Reading substitutions in a nanobody against a chagasin-domain protein

The target, a proteinase inhibitor I42 chagasin domain-containing protein from Methanosarcina: MQELEVLPPINAAVGEIFEISIPSNPSSTGYNCLLSEMPSCVYFVESTYVPDEPTIPGKGGTSNFKFVAVESGNGPIIFHSVKFSQPLDILEPTPMQQRFVIVE

The starting nanobody: QVKLEESGGGLVQAGRSLRLSCAASEHISSDYLMGWFRQAPGKERESVAVILESKGIRSYADSVKGRFTISRDNAKKTLYLQMNSLKPEDTAVYYCAAMKRNSIGFGSWGQGTQVTVSS

Predicted starting complex, target first:
Amino acid sequence: MQELEVLPPINAAVGEIFEISIPSNPSSTGYNCLLSEMPSCVYFVESTYVPDEPTIPGKGGTSNFKFVAVESGNGPIIFHSVKFSQPLDILEPTPMQQRFVIVE
Amino acid sequence: QVKLEESGGGLVQAGRSLRLSCAASEHISSDYLMGWFRQAPGKERESVAVILESKGIRSYADSVKGRFTISRDNAKKTLYLQMNSLKPEDTAVYYCAAMKRNSIGFGSWGQGTQVTVSS
């Protein structure tokens, strides 16, 4: 299990689109990366999952989260690792990444 | 609760232009993020352009910058996407969507309009 790295803040200008990329392996682990908090100075636009190449069972990928900076401000963008069960239930959310954003 | 309906799609030759319209059933606050998304067969839906009227923000995917323009007409409750210099890669179903401030997802979506660009 990798420990969360401390990364420098994201600096964005108002109107700028930026992405946060998080390695993930939901097909092997059952854990998905879920956006859980963000400051009011950004809007969440979309997320995508890009499998690593070559695409094979159990090989992970990258979860990409796209945001647009909309006003001056700052704060944390927080992601949790969440396992969904069958039947569907949210199990043991685990902090996965926190990335501080500064919008000027 | 807000209903969105796209129109203006069709078949068009590469290099030509189309203008998509998205009619809203009611006024949408200027603090909503509105946008156009597209989905090509076998691909995930992707953002094309977003507009936040209250902040004067218009932002575009790199693949469409300089060719597409998003705009909003509040009197007509309509969102537009002007698509110039169309390429076959722009072939997709185009959706409009709206999202409240501080939401973690677009809560209102249209049913989509097909754009097909022939070479």
């Amino acid at each position: 299990m990798q420990e969360l790295e401390v990364l420098p803040p994201i600096n964005a200008a108002v109107g700028e689109i930026f992405e946060i990329s998080i390695p993930s392996n939901p097909s092997s682990t059952g854990y998905n990366c879920l956006l859980s908090e963000m400051p009011s100075c950004v809007y969440f636009v979309e997320s995508t999952y890009v499998p690593d190449e070559p695409t094979i069972p159990g090989k992970g990928g990258t979860s990409n989260f796209k945001f647009v900076a909309v006003e001056s401000g700052n704060g944390p963008i927080i992601f949790h690792s969440v396992k969904f069960s069958q039947p569907l239930d949210i199990l043991e959310p685990t902090p996965m990444q926190q990335r501080f954003v500064i919008v000027e | 609760q807000v209903k969105l309906e796209e129109s203006g799609g069709g078949l068009v030759q590469a290099g030509r232009s189309l203008r998509l319209s998205c009619a809203a059933s009611e006024h949408i606050s200027s603090d909503y993020l509105m946008g156009w998304f597209r989905q090509a067969p076998g691909k995930e839906r992707e953002s094309v352009a977003v507009i936040l009227e209250s902040k004067g923000i218009r932002s575009y995917a790199d693949s469409v910058k300089g060719r597409f323009t998003i705009s909003r007409d509040n009197a007509k409750k309509t969102l537009y996407l002007q698509m110039n210099s169309l390429k076959p890669e722009d072939t997709a179903v185009y959706y409009c969507a709206a999202m409240k401030r501080n939401s973690i997802g677009f809560g209102s979506w249209g049913q989509g309009t097909q754009v097909t660009v022939s070479s």

The site lies mostly on target strands, including Y43 to E46 and K66 to A69, with nearby loop residues such as V14, V70 and E71. The binder meets it with all three CDR loops and part of its framework. Numbering is sequential along each chain, not by an antibody scheme.

Every structure and binding effect here is a computed prediction, not a measurement. Each mutant is compared with the parent sequence, meaning the best design so far.

1. Is there any binding benefit from L33->I in CDR1? None; it is a predicted liability. The binder's leucine packs against target Y43 and V68, whereas the mutant has no reliable pose. Isoleucine is just as large and hydrophobic but branches nearer the backbone, so shape may matter here.

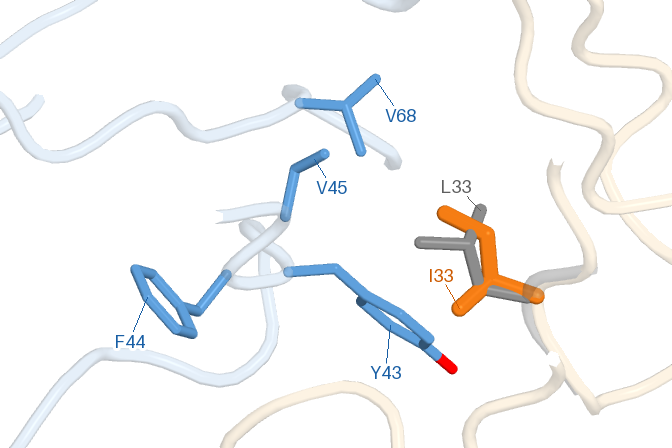
L33->I near target Y43, F44, V45 and V68, with the old side chain gray, the new one orange and target residues blue. These views use one predicted model apiece and draw its polar contacts as dashes; some don't hold up in repeat predictions, and the text doesn't count them.

2. How does F106->Y in CDR3 affect recognition of the target? Predicted recognition improves, and this mutant becomes the parent sequence. The ring still rests on target V45 and now also hydrogen-bonds to its backbone, presumably through the added hydroxyl. Meanwhile binder M99 shifts from target Y43 to F44, and binder S47 loses a hydrogen bond to target K66.

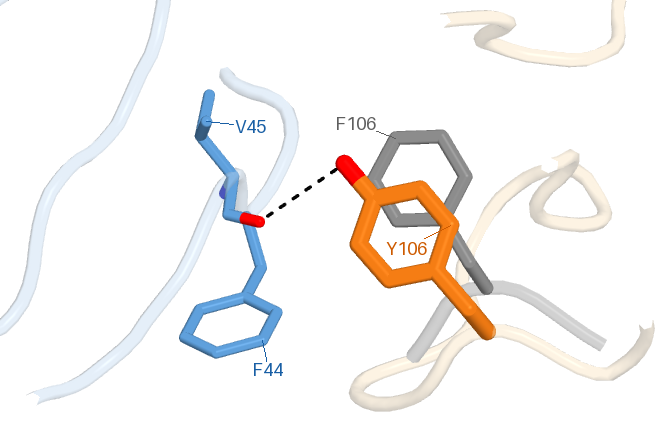
F106->Y beside target F44 and V45.

3. Does D31->K in CDR1 make a better or a worse binder? Neither; predicted binding stays comparable, and the parent sequence is kept. Both residues make a backbone hydrogen bond with target Y43. That this survives a charge reversal suggests the sign of the charge matters little.

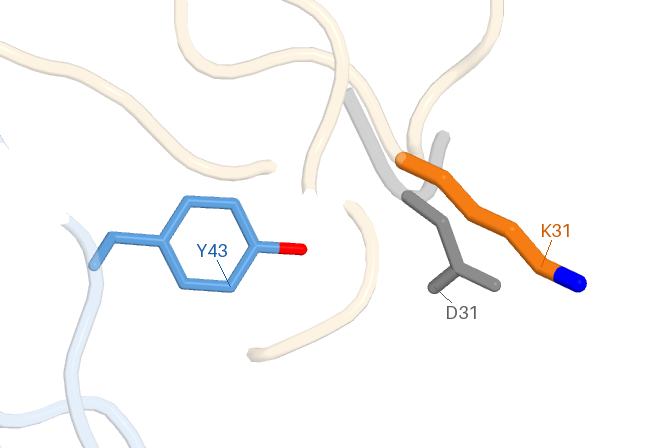
D31->K beside target Y43.

4. Does binding gain anything from R101->Y in CDR3? No, it is predicted to weaken. Arginine and tyrosine both lie against target Y43, so the contacts do not explain the loss. The flexible, charged side chain may simply suit this spot better than a rigid ring.

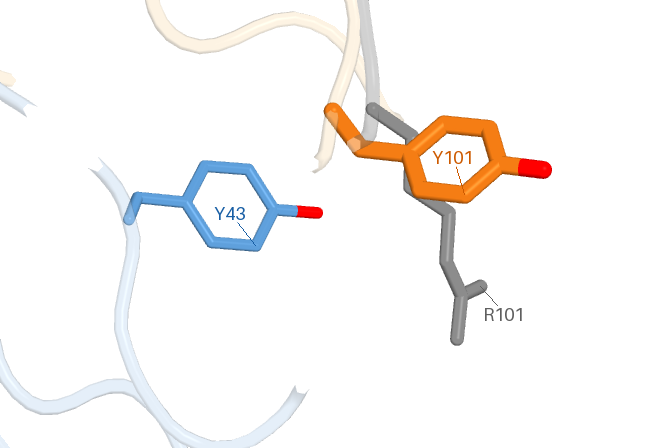
R101->Y beside target Y43.

5. What does D31->F do to recognition? It suffers badly in the prediction. Aspartate makes a backbone hydrogen bond with target Y43, but with phenylalanine no dependable complex emerges. Since lysine is tolerated, the ring's bulk or hydrophobicity is a likelier cause than the lost negative charge.

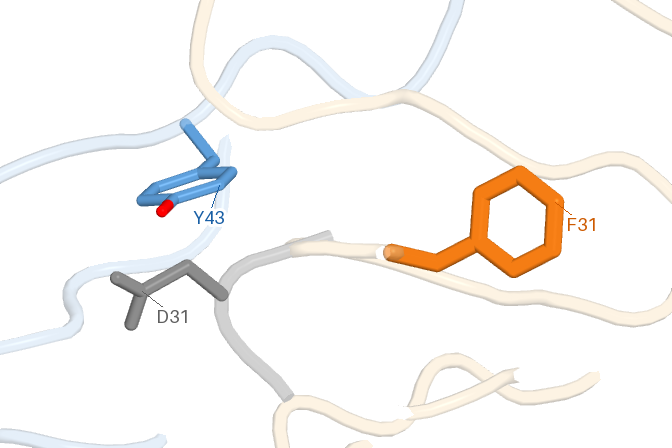
D31->F laid onto the parent's pose, beside target Y43.

6. Is the binder better or worse with D31->I? Worse, by prediction. The backbone hydrogen bond with target Y43 persists, so the difference probably lies in the side chain. Isoleucine brings a greasy surface without finding new packing for it.

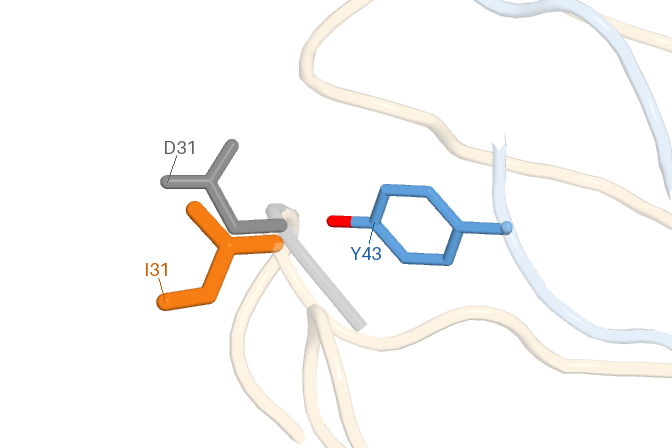
D31->I beside target Y43.

7. Any binding benefit from L52->W in CDR2? None; it is a large predicted liability. Leucine packs on target Y43 and V70, while the tryptophan mutant cannot be placed with confidence. Its double ring may be too broad for that space.

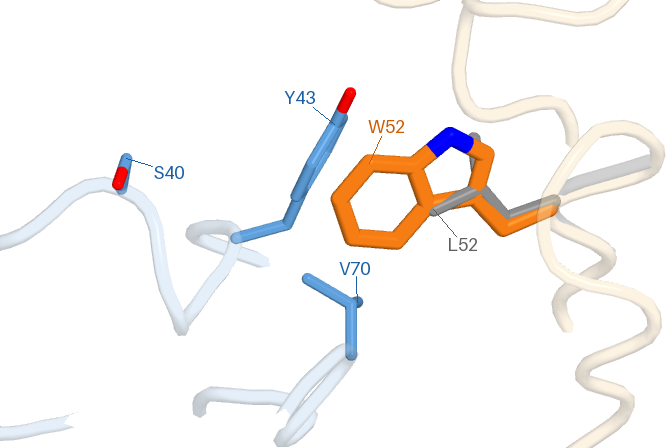
L52->W laid onto the parent's pose, near target S40, Y43 and V70.

8. How well is the target recognised after L33->W? Far less well, the prediction says. In the parent sequence, leucine touches target Y43, V45 and V68; with tryptophan there is no trustworthy pose. A position so closely surrounded probably lacks room for a much larger side chain.

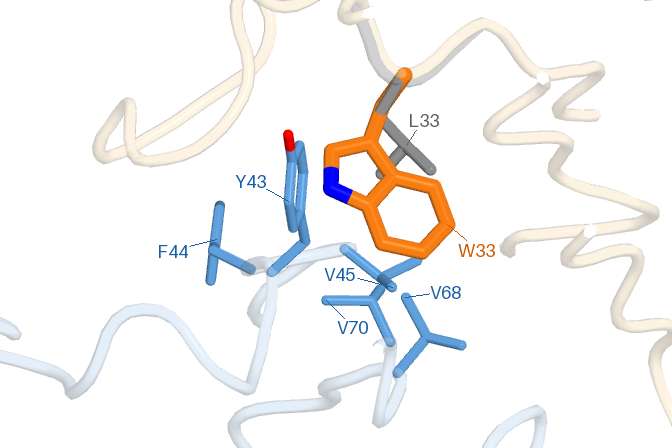
L33->W laid onto the parent's pose, near target Y43, V45, V68 and V70.

9. Would L52->Y give a better or a worse binder? Neither; computed binding is comparable, and leucine stays. Tyrosine keeps the packing on target Y43 and V70, so a single ring apparently fits. Binder R101 gains a backbone hydrogen bond with target Y43 while binder K55 loses its salt bridge to target E71, changes that may offset each other.

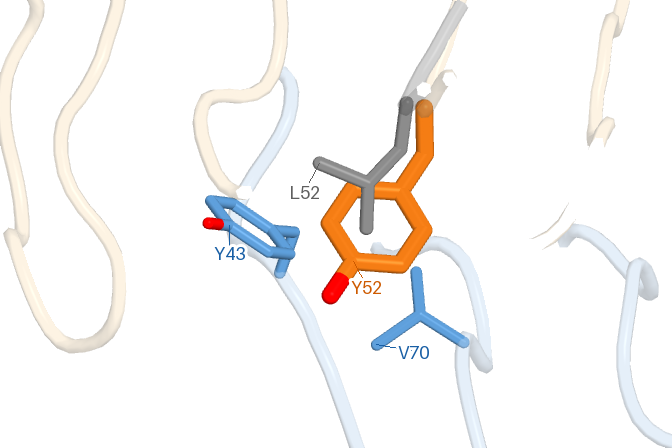
L52->Y beside target Y43 and V70.

10. Does D31->L bring a binding benefit? No, it carries a predicted cost, although the backbone hydrogen bond with target Y43 remains. Phenylalanine, isoleucine and leucine all fare worse than aspartate or lysine, which suggests that this position prefers a side chain comfortable in water.

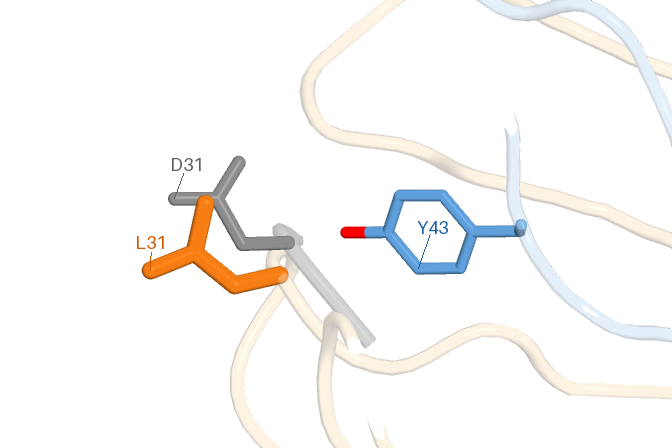
D31->L beside target Y43.

11. What happens to recognition with I57->G in CDR2? Modelled recognition falls sharply. Isoleucine sits against target G15 and V70, and the glycine mutant finds no convincing pose. Removing the side chain probably leaves a hydrophobic patch uncovered, and may also loosen the loop.

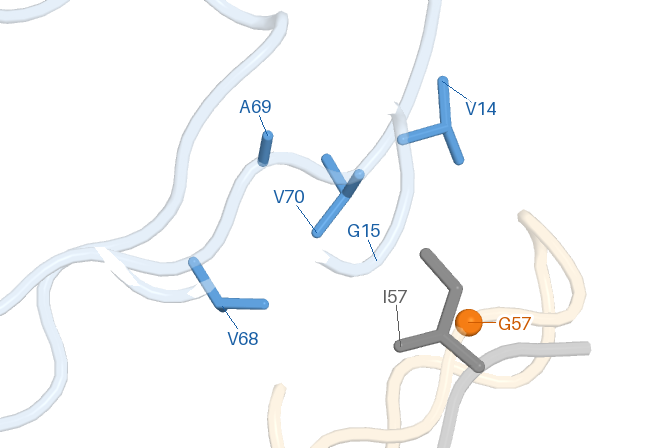
I57->G near target V14, G15, V68, A69 and V70.

12. Does I104->M in CDR3 leave the binder better or worse? Neither, as far as the prediction can tell, so isoleucine is retained. Isoleucine packs on target L35, and the longer methionine also reaches target S36, E37 and M38. Wider contact need not mean a gain, perhaps because holding a flexible chain still has its own cost.

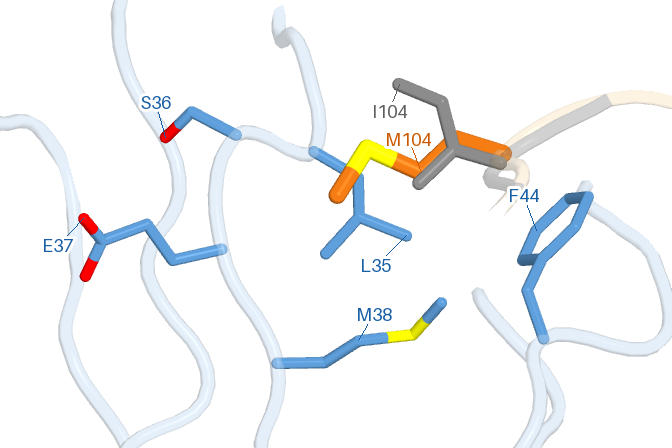
I104->M beside target L35, S36, E37 and M38.

13. Is anything gained in binding from L33->Y? Nothing; the predicted loss is large. Leucine's packing on target Y43, V45 and V68 gives way to an uncertain pose. Together with the isoleucine and tryptophan mutants, this points to a snug space that matches leucine's size and branching.

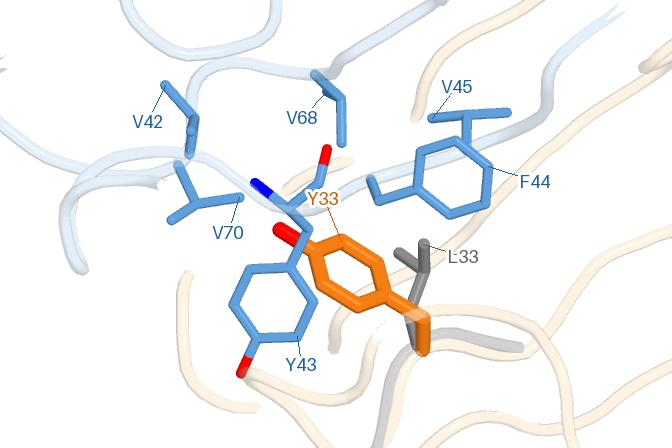
L33->Y laid onto the parent's pose, near target Y43, V45, V68 and V70.

14. How does recognition respond to S103->A in CDR3? It looks essentially the same in the prediction, and the parent sequence stands. Serine and alanine each only graze target M38 and F44, so the hydroxyl seems to contribute little.

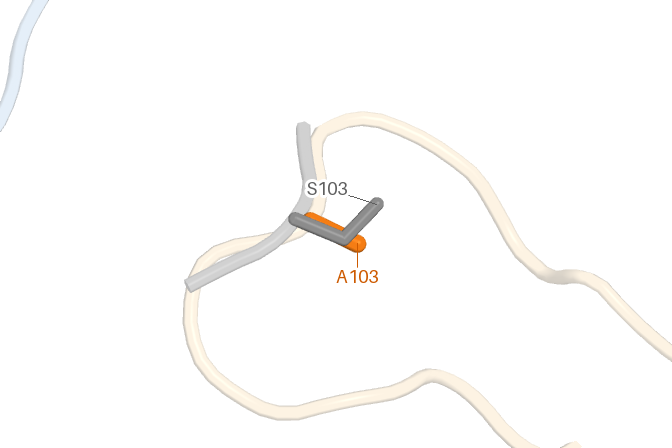
S103->A, with no target residue close enough to be drawn.

15. Does M99->Q in CDR3 make the binder better or worse? Better, by prediction, and this mutant is the new parent sequence. Methionine packs on target F44, whereas glutamine hydrogen-bonds to that residue's backbone. The framework gains too: binder E44 packs on target T48 and hydrogen-bonds to the backbone of target Y49, and binder S47 packs on target E46. The benefit may therefore be partly indirect.

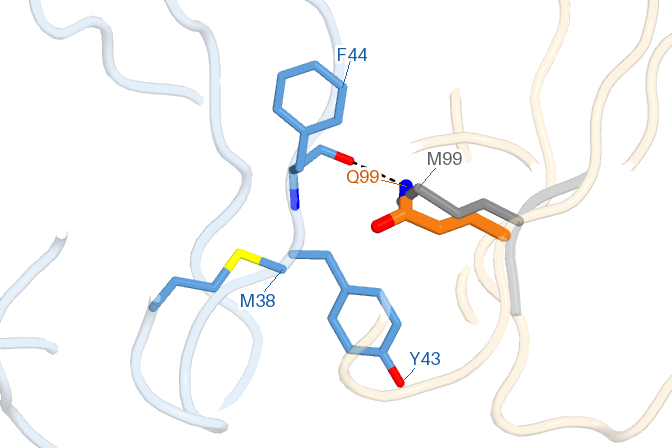
M99->Q near target M38, Y43 and F44.

16. Any binding benefit from Q99->I? Yes, a predicted benefit, and it is carried forward. Isoleucine trades the hydrogen bond with target F44 for packing on target V45, which binder F37 now also touches. Binder R45 gains a salt bridge to target E46 and a backbone hydrogen bond with target K66. Binder E44 loses target T48 and Y49, and binder S47 loses its backbone hydrogen bond with target E46. Both a polar and a hydrophobic residue improve on methionine, so how position 99 seats the binder may matter more than polarity.

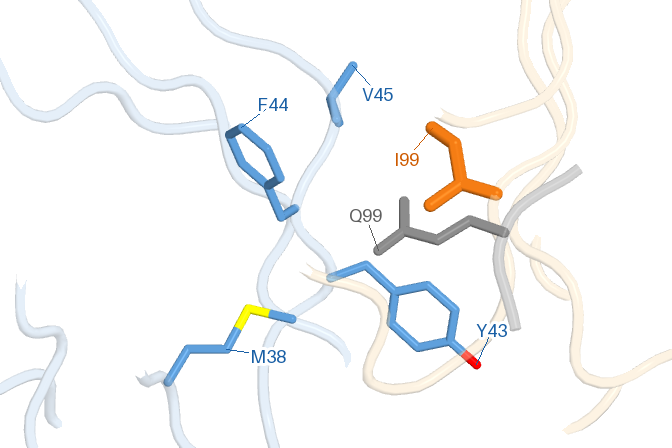
Q99->I near target M38, Y43, F44 and V45.

17. What is the effect of I57->H on recognition? Predicted recognition suffers greatly. Isoleucine now packs on target V14 and V70, but histidine keeps only V14. Binder I104 also loses target S36 and M38, and binder E44 comes near the like-charged target E19. As with glycine, losing aliphatic packing here seems to unsettle the wider interface.

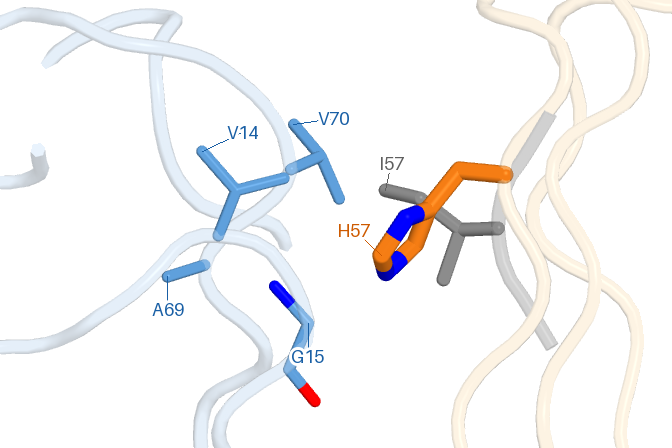
I57->H near target V14, G15, A69 and V70.

18. Is the binder better or worse for G107->A in CDR3? Worse, according to the prediction. Glycine has no lasting target contact, while alanine brushes target V45 and binder I99 gains packing on target Y43. These contacts do not account for the decline; the loop may need glycine's backbone freedom.

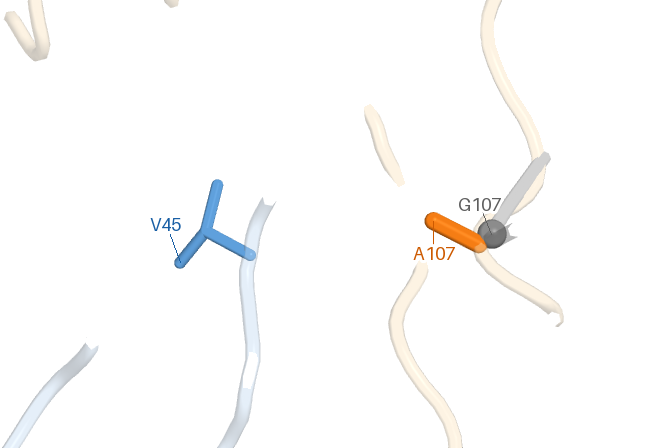
G107->A beside target V45.

The best design overall is the mutant from trial 16, which differs from the start by F106->Y and M99->I. It is predicted to bind far better, with a confidently modelled interface.

Its sequence: QVKLEESGGGLVQAGRSLRLSCAASEHISSDYLMGWFRQAPGKERESVAVILESKGIRSYADSVKGRFTISRDNAKKTLYLQMNSLKPEDTAVYYCAAIKRNSIGYGSWGQGTQVTVSS

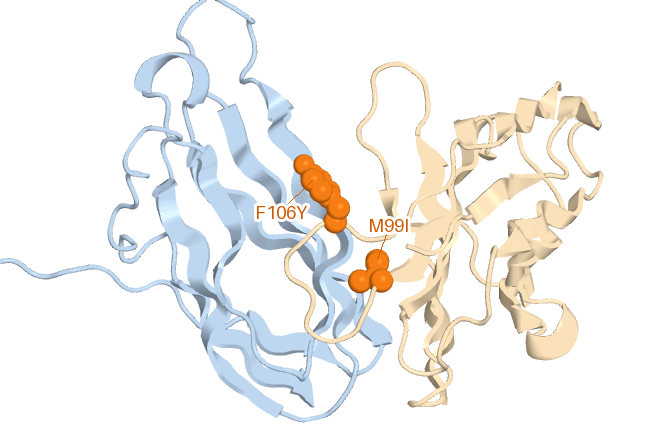
The whole final complex, with the target pale blue, the binder pale orange and side chains that differ from the start as orange spheres.

What does this target want from a binder? The predictions favor well-fitted aliphatic side chains over the patch formed by target Y43, V45, V68, V70 and V14. On the binder, that means leucine at 33, isoleucine at 57 and 99, and leucine at 52, where tyrosine is also tolerated. Binder F37 and W109 add packing on target V45, and isoleucine or methionine at 104 covers target L35. Tyrosine is favored over phenylalanine at 106, though its hydrogen bond is not among the final model's main contacts.

Around this core, the predictions favor a charged residue at binder position 31, arginine over tyrosine at 101 and glycine over alanine at 107. Binder R45 and K55 pair with target E46 and E71, although neither is substituted directly. The changes to avoid, on these predictions, are isoleucine or large aromatics at 33, tryptophan at 52, glycine or histidine at 57, and hydrophobic residues at 31.